# Reading an interface: a minibinder for a universal stress protein

The target is a bacterial universal stress protein.

Target sequence: MSYQHILVAIDLTDECDPVIRRARVLAQASDATLSMVHIVEPMAMAFGGDVPMDLSQLQQQQFDQAKEKLEKLKEKYPEIKAGESHLVYGQPRQEIHQLAKNQKCDLIVVGSHGRHGLALLLGSTANDVLHGAPCDVLAVRLNKPE

Starting binder, a 77-residue minibinder: NDYDEDEAVRYHIRYDENGKQLIIAIPAYIKNGKLKLRLDEMKEKSIVFEYDEETGELNKIRKATKEDLQEVKDIVN

This is the structural model for those sequences.
Amino acid sequence: MSYQHILVAIDLTDECDPVIRRARVLAQASDATLSMVHIVEPMAMAFGGDVPMDLSQLQQQQFDQAKEKLEKLKEKYPEIKAGESHLVYGQPRQEIHQLAKNQKCDLIVVGSHGRHGLALLLGSTANDVLHGAPCDVLAVRLNKPE
Amino acid sequence: NDYDEDEAVRYHIRYDENGKQLIIAIPAYIKNGKLKLRLDEMKEKSIVFEYDEETGELNKIRKATKEDLQEVKDIVN
């Protein structure tokens, strides 16, 4: 199979490296463009809080922390060119689909937990990506020892 | 025992005659930079989901047919 543009969607946890590595292997074998994206979701206001919270400051802090993590990943994966690392605020399904459409991606790669075969569990981001996806989706297994 | 740690599931997107999105879930793996289908599991384990645009839900789970899987094999090759 030959891809032209692969988008890897990541959650900026310690487990994102296996997902990026597998997407990189596919991109290198196909001489494809590799892009990565992380979606920063809107914070829900704390229910039952007795004091109003300034969500704009908390949201900015969340965004800044994600930006720092993404910059470290860019140093690890120099094959992902400048402008192909995306940090987007919004709803994961909507933003990932829009980015994939705009960049004409032909594969979206996500991580999933599970045992083997179709026993792979879709994470919340992977499940969102699958609903109404504009192109094929590859869910790769995330293993933990045991 | 297989040393391939790159286990995956490929979700192939297509549309039926009525324009509804269908999603074919197929066991796969990555080896030597290539995405490969697990042919020995494909016939028995592949599942089709239907995306309902009105509700935003994946509905109807059925086993993939030979014709569903042939379409996917043609794309992979």

All structures here are computed, and every statement about binding comes from a prediction about the interface, not from a measurement.

## Strands 1 and 2 against the target's Leu130 and Leu138

Step 1 makes the mutation Ile23→Gln in strand 2 of the binder. It ranks far worse than the template, meaning the best design so far, which here is the starting binder. Ile23 packs against the target's Leu130, whereas the glutamine variant cannot be placed reliably on the target. A polar amide is probably a poor partner for this leucine.

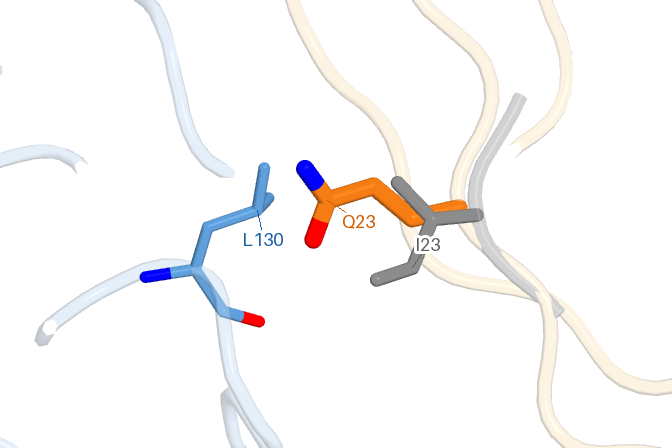
Ile23→Gln overlaid on the template's pose near the target's Leu130, with the old side chain gray, the new one orange and target residues blue. Here and below, any dashes link polar atoms that lie close in one sampled model; the discussion ignores those that don't recur across predictions.

Step 2, Tyr11→Asp in binder strand 1, is predicted to weaken binding severely. Tyr11 lies against the target's Leu122, Leu130 and Val137, and its backbone hydrogen-bonds to that of Val137. With aspartate, no dependable complex emerges. The likely cost is twofold: the ring's packing surface is gone, and a charge sits among nonpolar side chains.

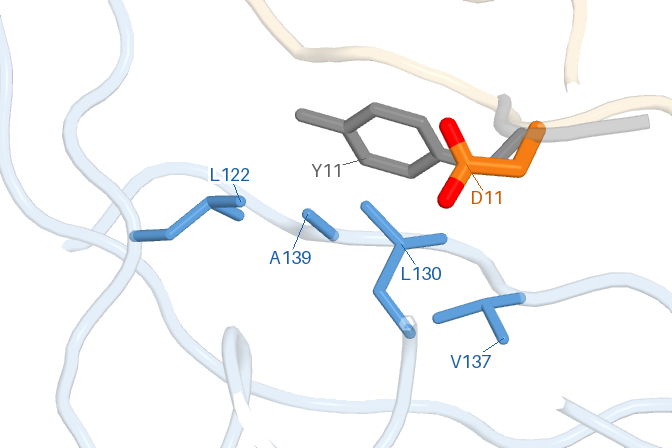
Tyr11→Asp overlaid on the template's pose, with the target's Leu122, Leu130, Val137 and Ala139.

Step 3 pairs Gln21→Leu in strand 2 with Lys45→Glu in a loop, and the modelled interaction gets much weaker. The binder's Gln21 hydrogen-bonds to the backbone of the target's Gly132 and Ala133; leucine has no polar group to do so and only grazes Gly132. Binder position 45 gives up a marginal contact with the target's Leu118, and the binder's Ile13 comes off the target's Cys135. The lost hydrogen bonds are a plausible cause, but the two mutations are not separated.

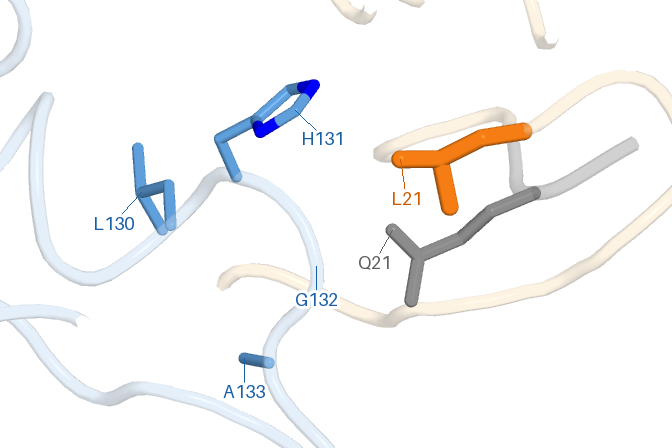
Gln21→Leu beside the target's Leu130, His131, Gly132 and Ala133.

In step 4, Ala8→Arg in strand 1 ranks far worse. The binder's alanine fits against the target's Leu138 and Val140, and the arginine variant has no trustworthy placement. A methyl group takes little space, so a long, charged side chain may simply not fit where the two proteins come this close.

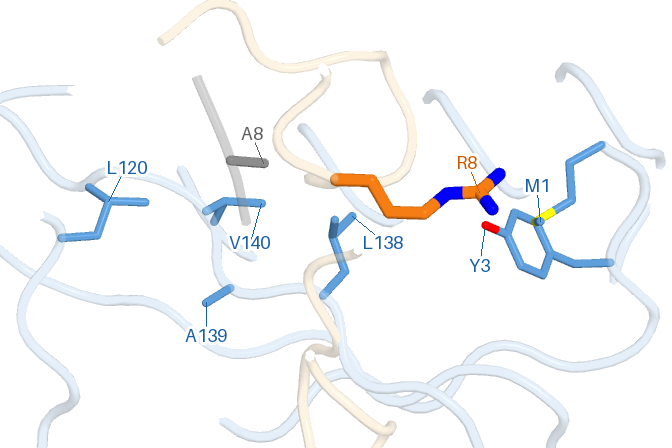
Ala8→Arg overlaid on the template's pose, with target residues including Leu138, Ala139 and Val140.

Step 5 combines Val9→Glu and Tyr11→Leu, and predicted binding is greatly reduced. The binder's Val9 rests on the target's Leu118 and Leu120 and pairs, backbone to backbone, with Ala139. The variant's position on the target is too uncertain to read contacts from. Either a charge among leucines or the loss of the ring could be responsible.

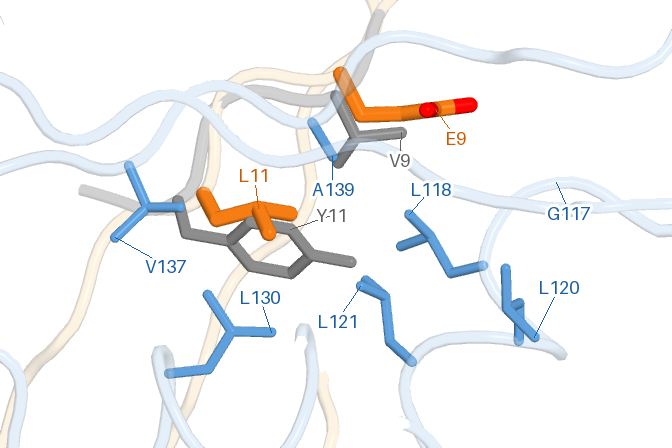
Val9→Glu and Tyr11→Leu, with target residues including Leu118, Leu120, Leu130 and Val137.

Step 6 takes Tyr11→Leu alone, and it ranks worse. The binder's Leu11 keeps the backbone pairing with the target's Val137 and packs on Val137 and Leu130, with Leu121 replacing Leu122. Leucine has suitable chemistry but probably fills the site less well than a ring. Since this loss is milder than in step 5, Val9→Glu likely added damage of its own there.

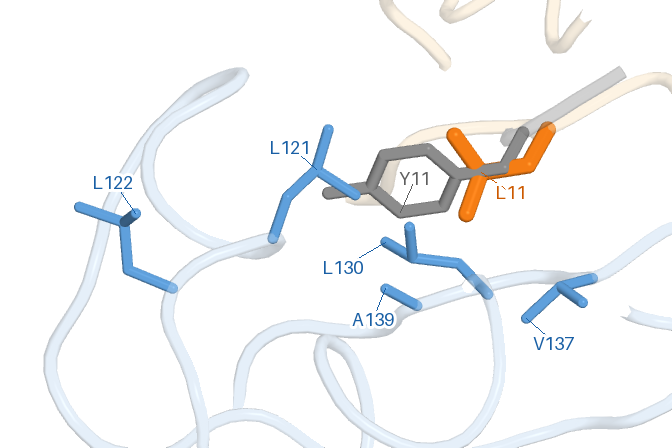
Tyr11→Leu among the target's Leu121, Leu122, Leu130, Val137 and Ala139.

Step 7, Val9→Ala with Ala25→Val in strand 2, is predicted to weaken binding sharply. In the template, Val9 packs on the target's Leu118 and Leu120, while the binder's Ala25 just reaches Leu118. The variant yields no reliable complex. Shrinking one side chain may leave a gap and enlarging the other may crowd the site; in any case, the added bulk does not make up for what is removed.

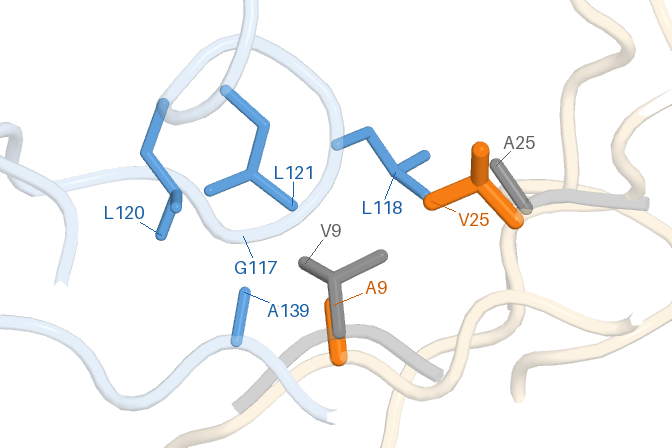
Val9→Ala and Ala25→Val near target residues including Leu118, Leu120 and Leu121.

## Contacts around the target's His131 and Arg141

Step 8 introduces Tyr51→Phe in strand 4 and Gly56→Arg in strand 5. Predicted binding is essentially unchanged, and the template stays. The binder's Phe51 still packs on the target's His131 but no longer on Gly132, and the backbone hydrogen bond from binder position 56 moves from the target's His131 to Asn127. Among other shifts, the binder's Glu53 gains a hydrogen bond to His131, while its Tyr11 leaves the target's Leu122. Gains and losses appear to cancel.

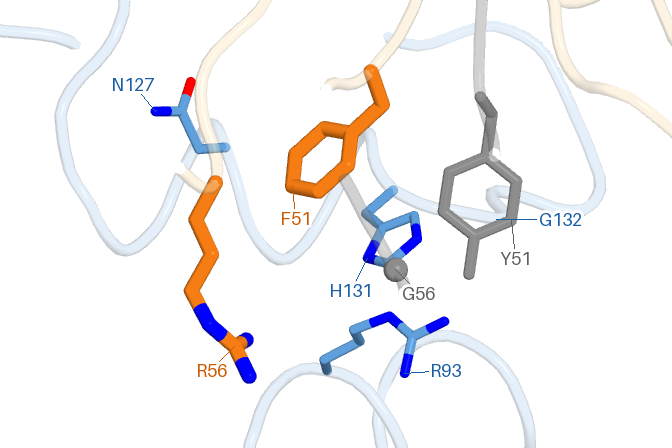
Tyr51→Phe and Gly56→Arg with the target's Arg93, Asn127, His131 and Gly132.

With step 9, Glu7→Asp in strand 1 and Ile75→Val in the binder's helix, the modelled interaction gets stronger, and both mutations enter the template. Asp7 retains the salt bridge, packing and backbone pairing that Glu7 makes with the target's Arg141, but in this model drops the contacts with His116 and Gly117. The binder's Val75 loses isoleucine's faint contact with the target's Met1. A shorter acid has less flexibility to give up on binding, which might help, but the contacts do not explain the gain and neither mutation can be credited alone.

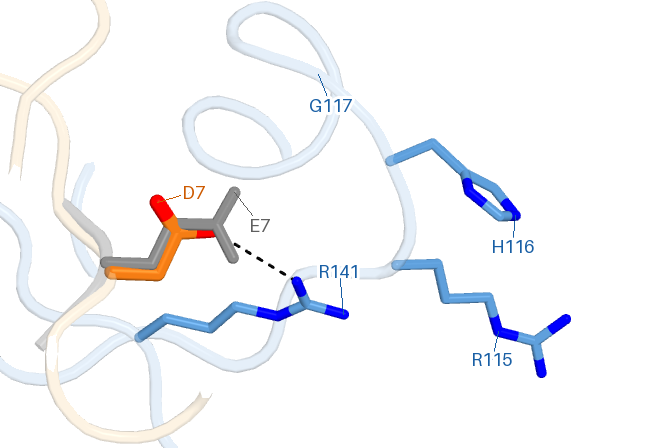
Glu7→Asp beside the target's Arg115, His116, Gly117 and Arg141.

## Strand 1 along the target's Asp136 to Val140

Step 10, Tyr11→Arg, ranks far worse than the new template. The binder's tyrosine packs on the target's Leu130 and Val137, and with arginine the binder finds no convincing position. Both a negative and a positive side chain have now fared badly here, which suggests that this nonpolar site resists charge of either sign.

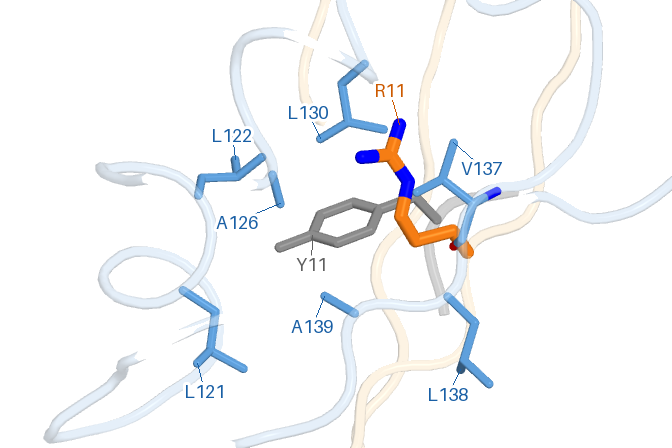
Tyr11→Arg overlaid on the template's pose, with target residues including Leu121, Leu130 and Val137.

Step 11 makes Ala8→His and Ile13→Leu, both in strand 1, and predicted binding falls steeply. The binder's His8 keeps the target's Val140 but trades Leu138 for Arg22. Its Leu13 packs on the target's Ala133 and Asp136 instead of Cys135, and the backbone hydrogen bond to Asp136 is lost. New contacts elsewhere, such as the binder's Tyr3 against the target's Arg22 and Val25, do not compensate. Crowding at position 8 would agree with step 4, though Leu13 may share the blame.

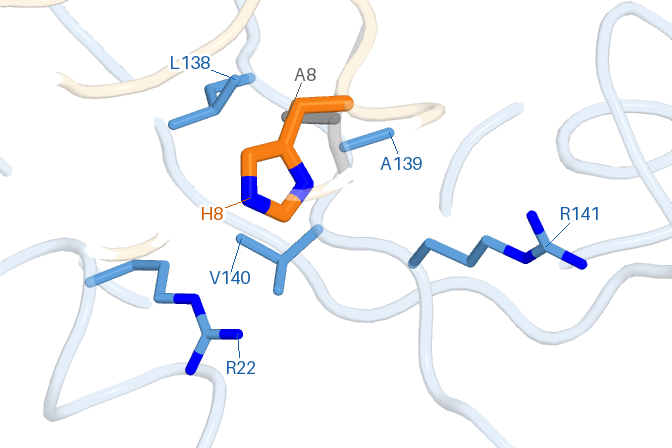
Ala8→His with the target's Arg22, Leu138, Ala139, Val140 and Arg141.

Step 12, His12→Ser with Ile23→Val, ranks about level with the template and is not kept. The binder's His12 hydrogen-bonds to and packs on the target's Asp136, which serine hardly reaches; the salt bridge from the binder's Arg10 to Asp136 also disappears. At binder position 23, valine only brushes the target's Leu130, as isoleucine does in this template. The side-chain bonds to Asp136 thus seem dispensable, and position 23 appears to accept a smaller nonpolar residue more readily than the polar one of step 1.

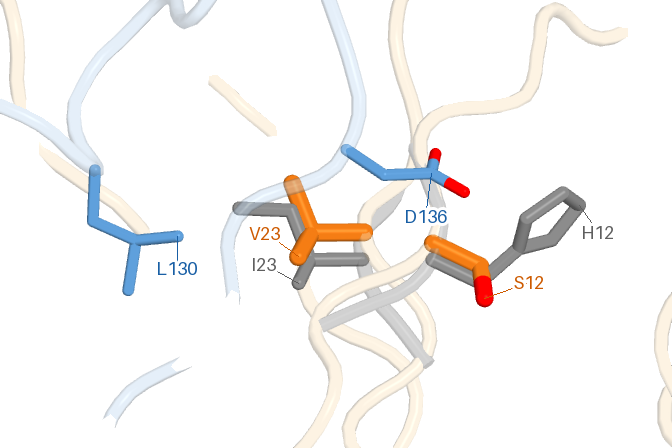
His12→Ser and Ile23→Val with the target's Leu130 and Asp136.

Step 13, Arg10→Leu, is predicted to strengthen binding and becomes the template. The binder's arginine forms a salt bridge with the target's Asp136, hydrogen-bonds to its Tyr3 and packs on its Met1. Leucine gives all this up and packs on the target's Leu138. Nearby, the binder's Tyr15 and Gln21 gain hydrogen bonds to the target backbone at Gly132 and Leu130 respectively, although Gln21 loses its bond to Ala133. Covering a nonpolar surface is probably worth more here than a salt bridge, whose partners must shed water to meet.

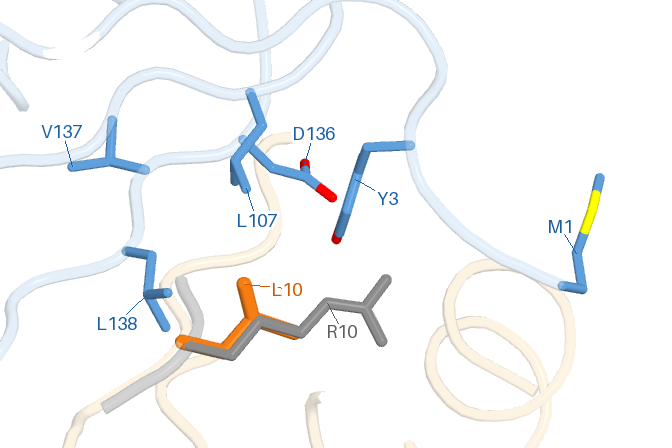
Arg10→Leu with the target's Met1, Tyr3, Leu107, Asp136, Val137 and Leu138.

## The flanking strands and the target's N-terminus

In step 14, Ile30→Leu in strand 2 greatly reduces predicted binding. The binder's Ile30 packs against Arg22 and Leu26 in a target helix, while the leucine variant gives no dependable complex. The contacts do not explain so large an effect from an isomer. One possibility is that isoleucine, which branches next to the backbone, better supports the strand or fits this surface more closely.

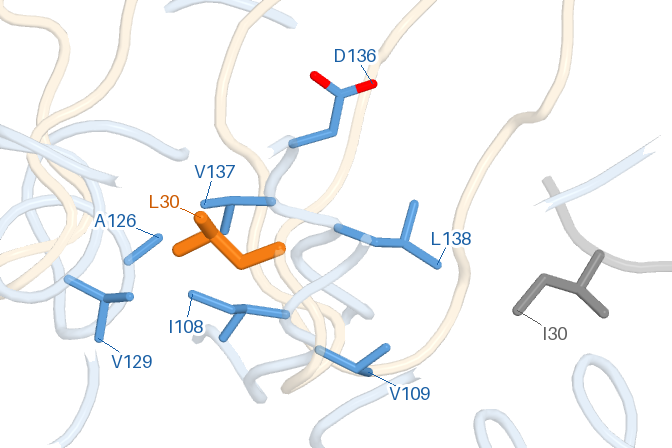
Ile30→Leu overlaid on the template's pose, with target residues including Val109, Val129, Val137 and Leu138.

Step 15, Gln21→Asp, ranks worse. The binder's glutamine hydrogen-bonds to the target backbone at Leu130 and Gly132, whereas aspartate makes only glancing contact with His131 and Gly132. The binder's Tyr15 also loses its hydrogen bonds to this target loop. Aspartate is shorter and, like the leucine of step 3, cannot donate a hydrogen bond to a backbone carbonyl, so the site probably favors a donor with enough reach.

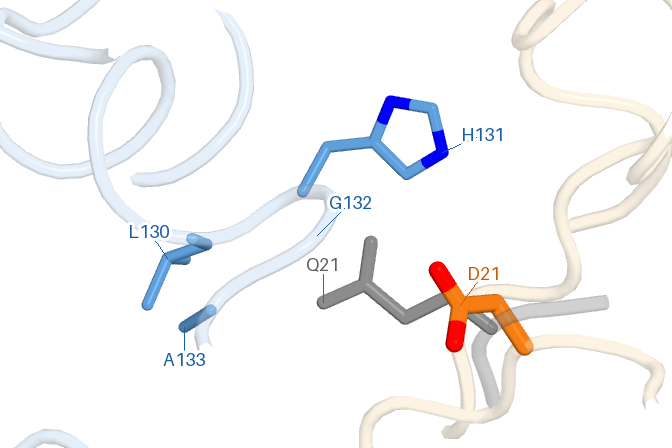
Gln21→Asp beside the target's Leu130, His131, Gly132 and Ala133.

Step 16 joins Leu35→Ala in strand 3 to Asn77→Glu at the binder's C-terminus, and the modelled interaction gets weaker. The binder's Leu35 packs on the target's Leu138, but alanine only skims that residue, Met1 and Leu26. Glu77 lacks the backbone pairing that Asn77 makes with the target's Met1. The binder's Ile30 picks up Leu138, evidently without offsetting these losses, and either mutation could account for the decline.

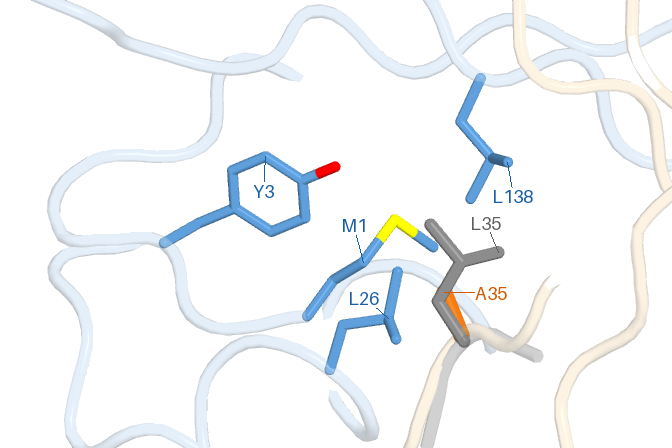
Leu35→Ala with the target's Met1, Tyr3, Leu26 and Leu138.

## The target's Leu121 and His116, and the binder's loops

With step 17, Tyr11→Phe, predicted binding is improved, and the mutation is carried into the template. The binder's Phe11 keeps the packing on the target's Leu130 and Val137 and the backbone pairing with Val137, and it contacts Leu121 in place of Leu122. Leucine makes the same switch in step 6 yet ranks worse, so the switch alone is not the explanation. More likely, phenylalanine keeps the ring's bulk while removing a hydroxyl poorly suited to nonpolar surroundings. Among other changes, the binder's Arg38 now packs on the target's His116, and its Tyr15 loses its hydrogen bonds to the target backbone.

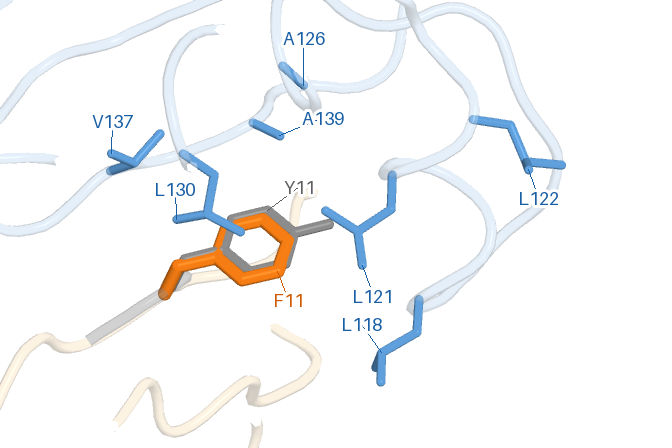
Tyr11→Phe among target residues including Leu121, Leu122, Leu130 and Val137.

Step 18, Arg38→Phe in a binder loop, is predicted to weaken binding. Arginine packs on the target's His116, but phenylalanine makes no lasting contact with the target. The binder's Glu41 also lets go of His116, and its Ala25 of the target's Leu118. The arginine may help hold this loop in position, a job that a rigid, uncharged ring does less well.

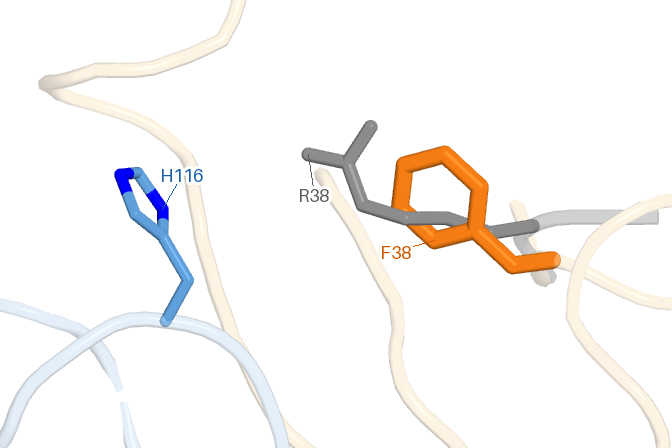
Arg38→Phe near the target's His116.

Step 19, Tyr3→Asp near the binder's N-terminus, leaves predicted binding about the same, and the template is retained. Neither side chain stays in contact with the target, which probably explains why so large a chemical change matters so little.

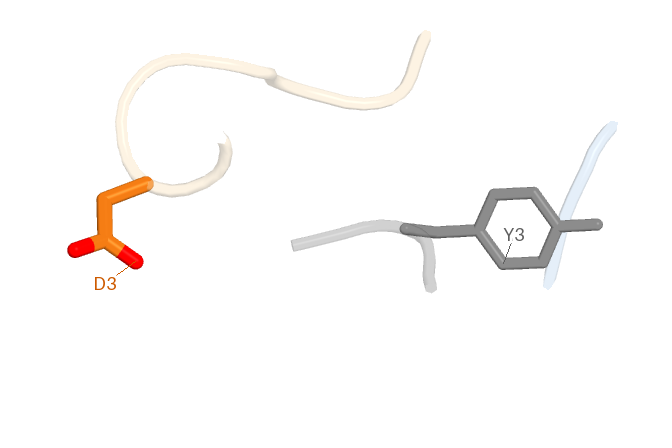
The binder's Tyr3→Asp, with the template overlaid on the variant's pose and no target residue close enough to draw.

## What the target wants from a binder

The best design overall is the template from step 17, carrying Glu7→Asp, Arg10→Leu, Tyr11→Phe and Ile75→Val. It ranks far better than the starting binder, and its interface is predicted with confidence.

Final binder: NDYDEDDAVLFHIRYDENGKQLIIAIPAYIKNGKLKLRLDEMKEKSIVFEYDEETGELNKIRKATKEDLQEVKDVVN

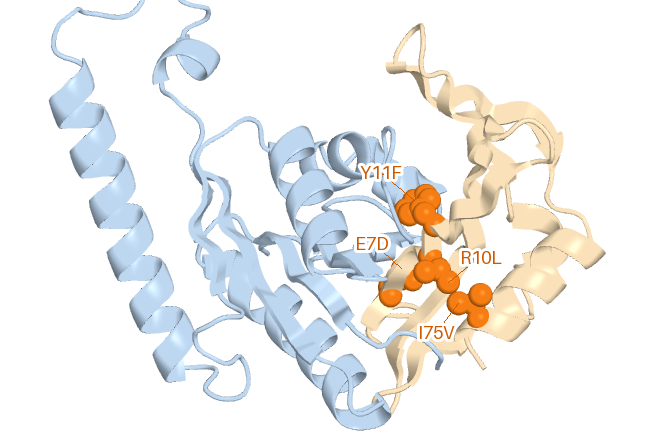
The final complex, with the target pale blue, the binder pale orange and the side chains that differ from the start as orange spheres.

The predictions favor a binder whose strand 1 extends the target's β-sheet, with binder positions 7, 9 and 11 pairing with the backbone of the target's Arg141, Ala139 and Val137. Along this strand they favor an acid at 7 facing Arg141, a small residue at 8 against Leu138 and Val140, valine at 9 on Leu118 and Leu120, leucine at 10 on Leu138, and phenylalanine at 11 among Leu121, Leu130 and Val137. The evidence is most direct for positions 10 and 11; positions 7 and 9 change only alongside other mutations.

Around that strand, the predictions favor a nonpolar residue at binder position 23 by the target's Leu130, isoleucine at 30 on Leu26, and probably leucine at 35 on Leu138. Polar side chains have specific places: the binder's Gln21 bonds to the target backbone around Gly132 and Ala133, and its Arg38 lies against the target's His116. Binder positions 3, 12, 51 and 56 appear more tolerant, at least of the changes tried.

The models argue against charge at binder position 11 and probably 9, bulk at 8, a polar residue at 23, and losing the hydrogen-bond donor at 21. They also caution against assuming that a conservative swap such as Ile30→Leu is harmless, or that a salt bridge to the target's Asp136 is worth more than nonpolar packing on Leu138.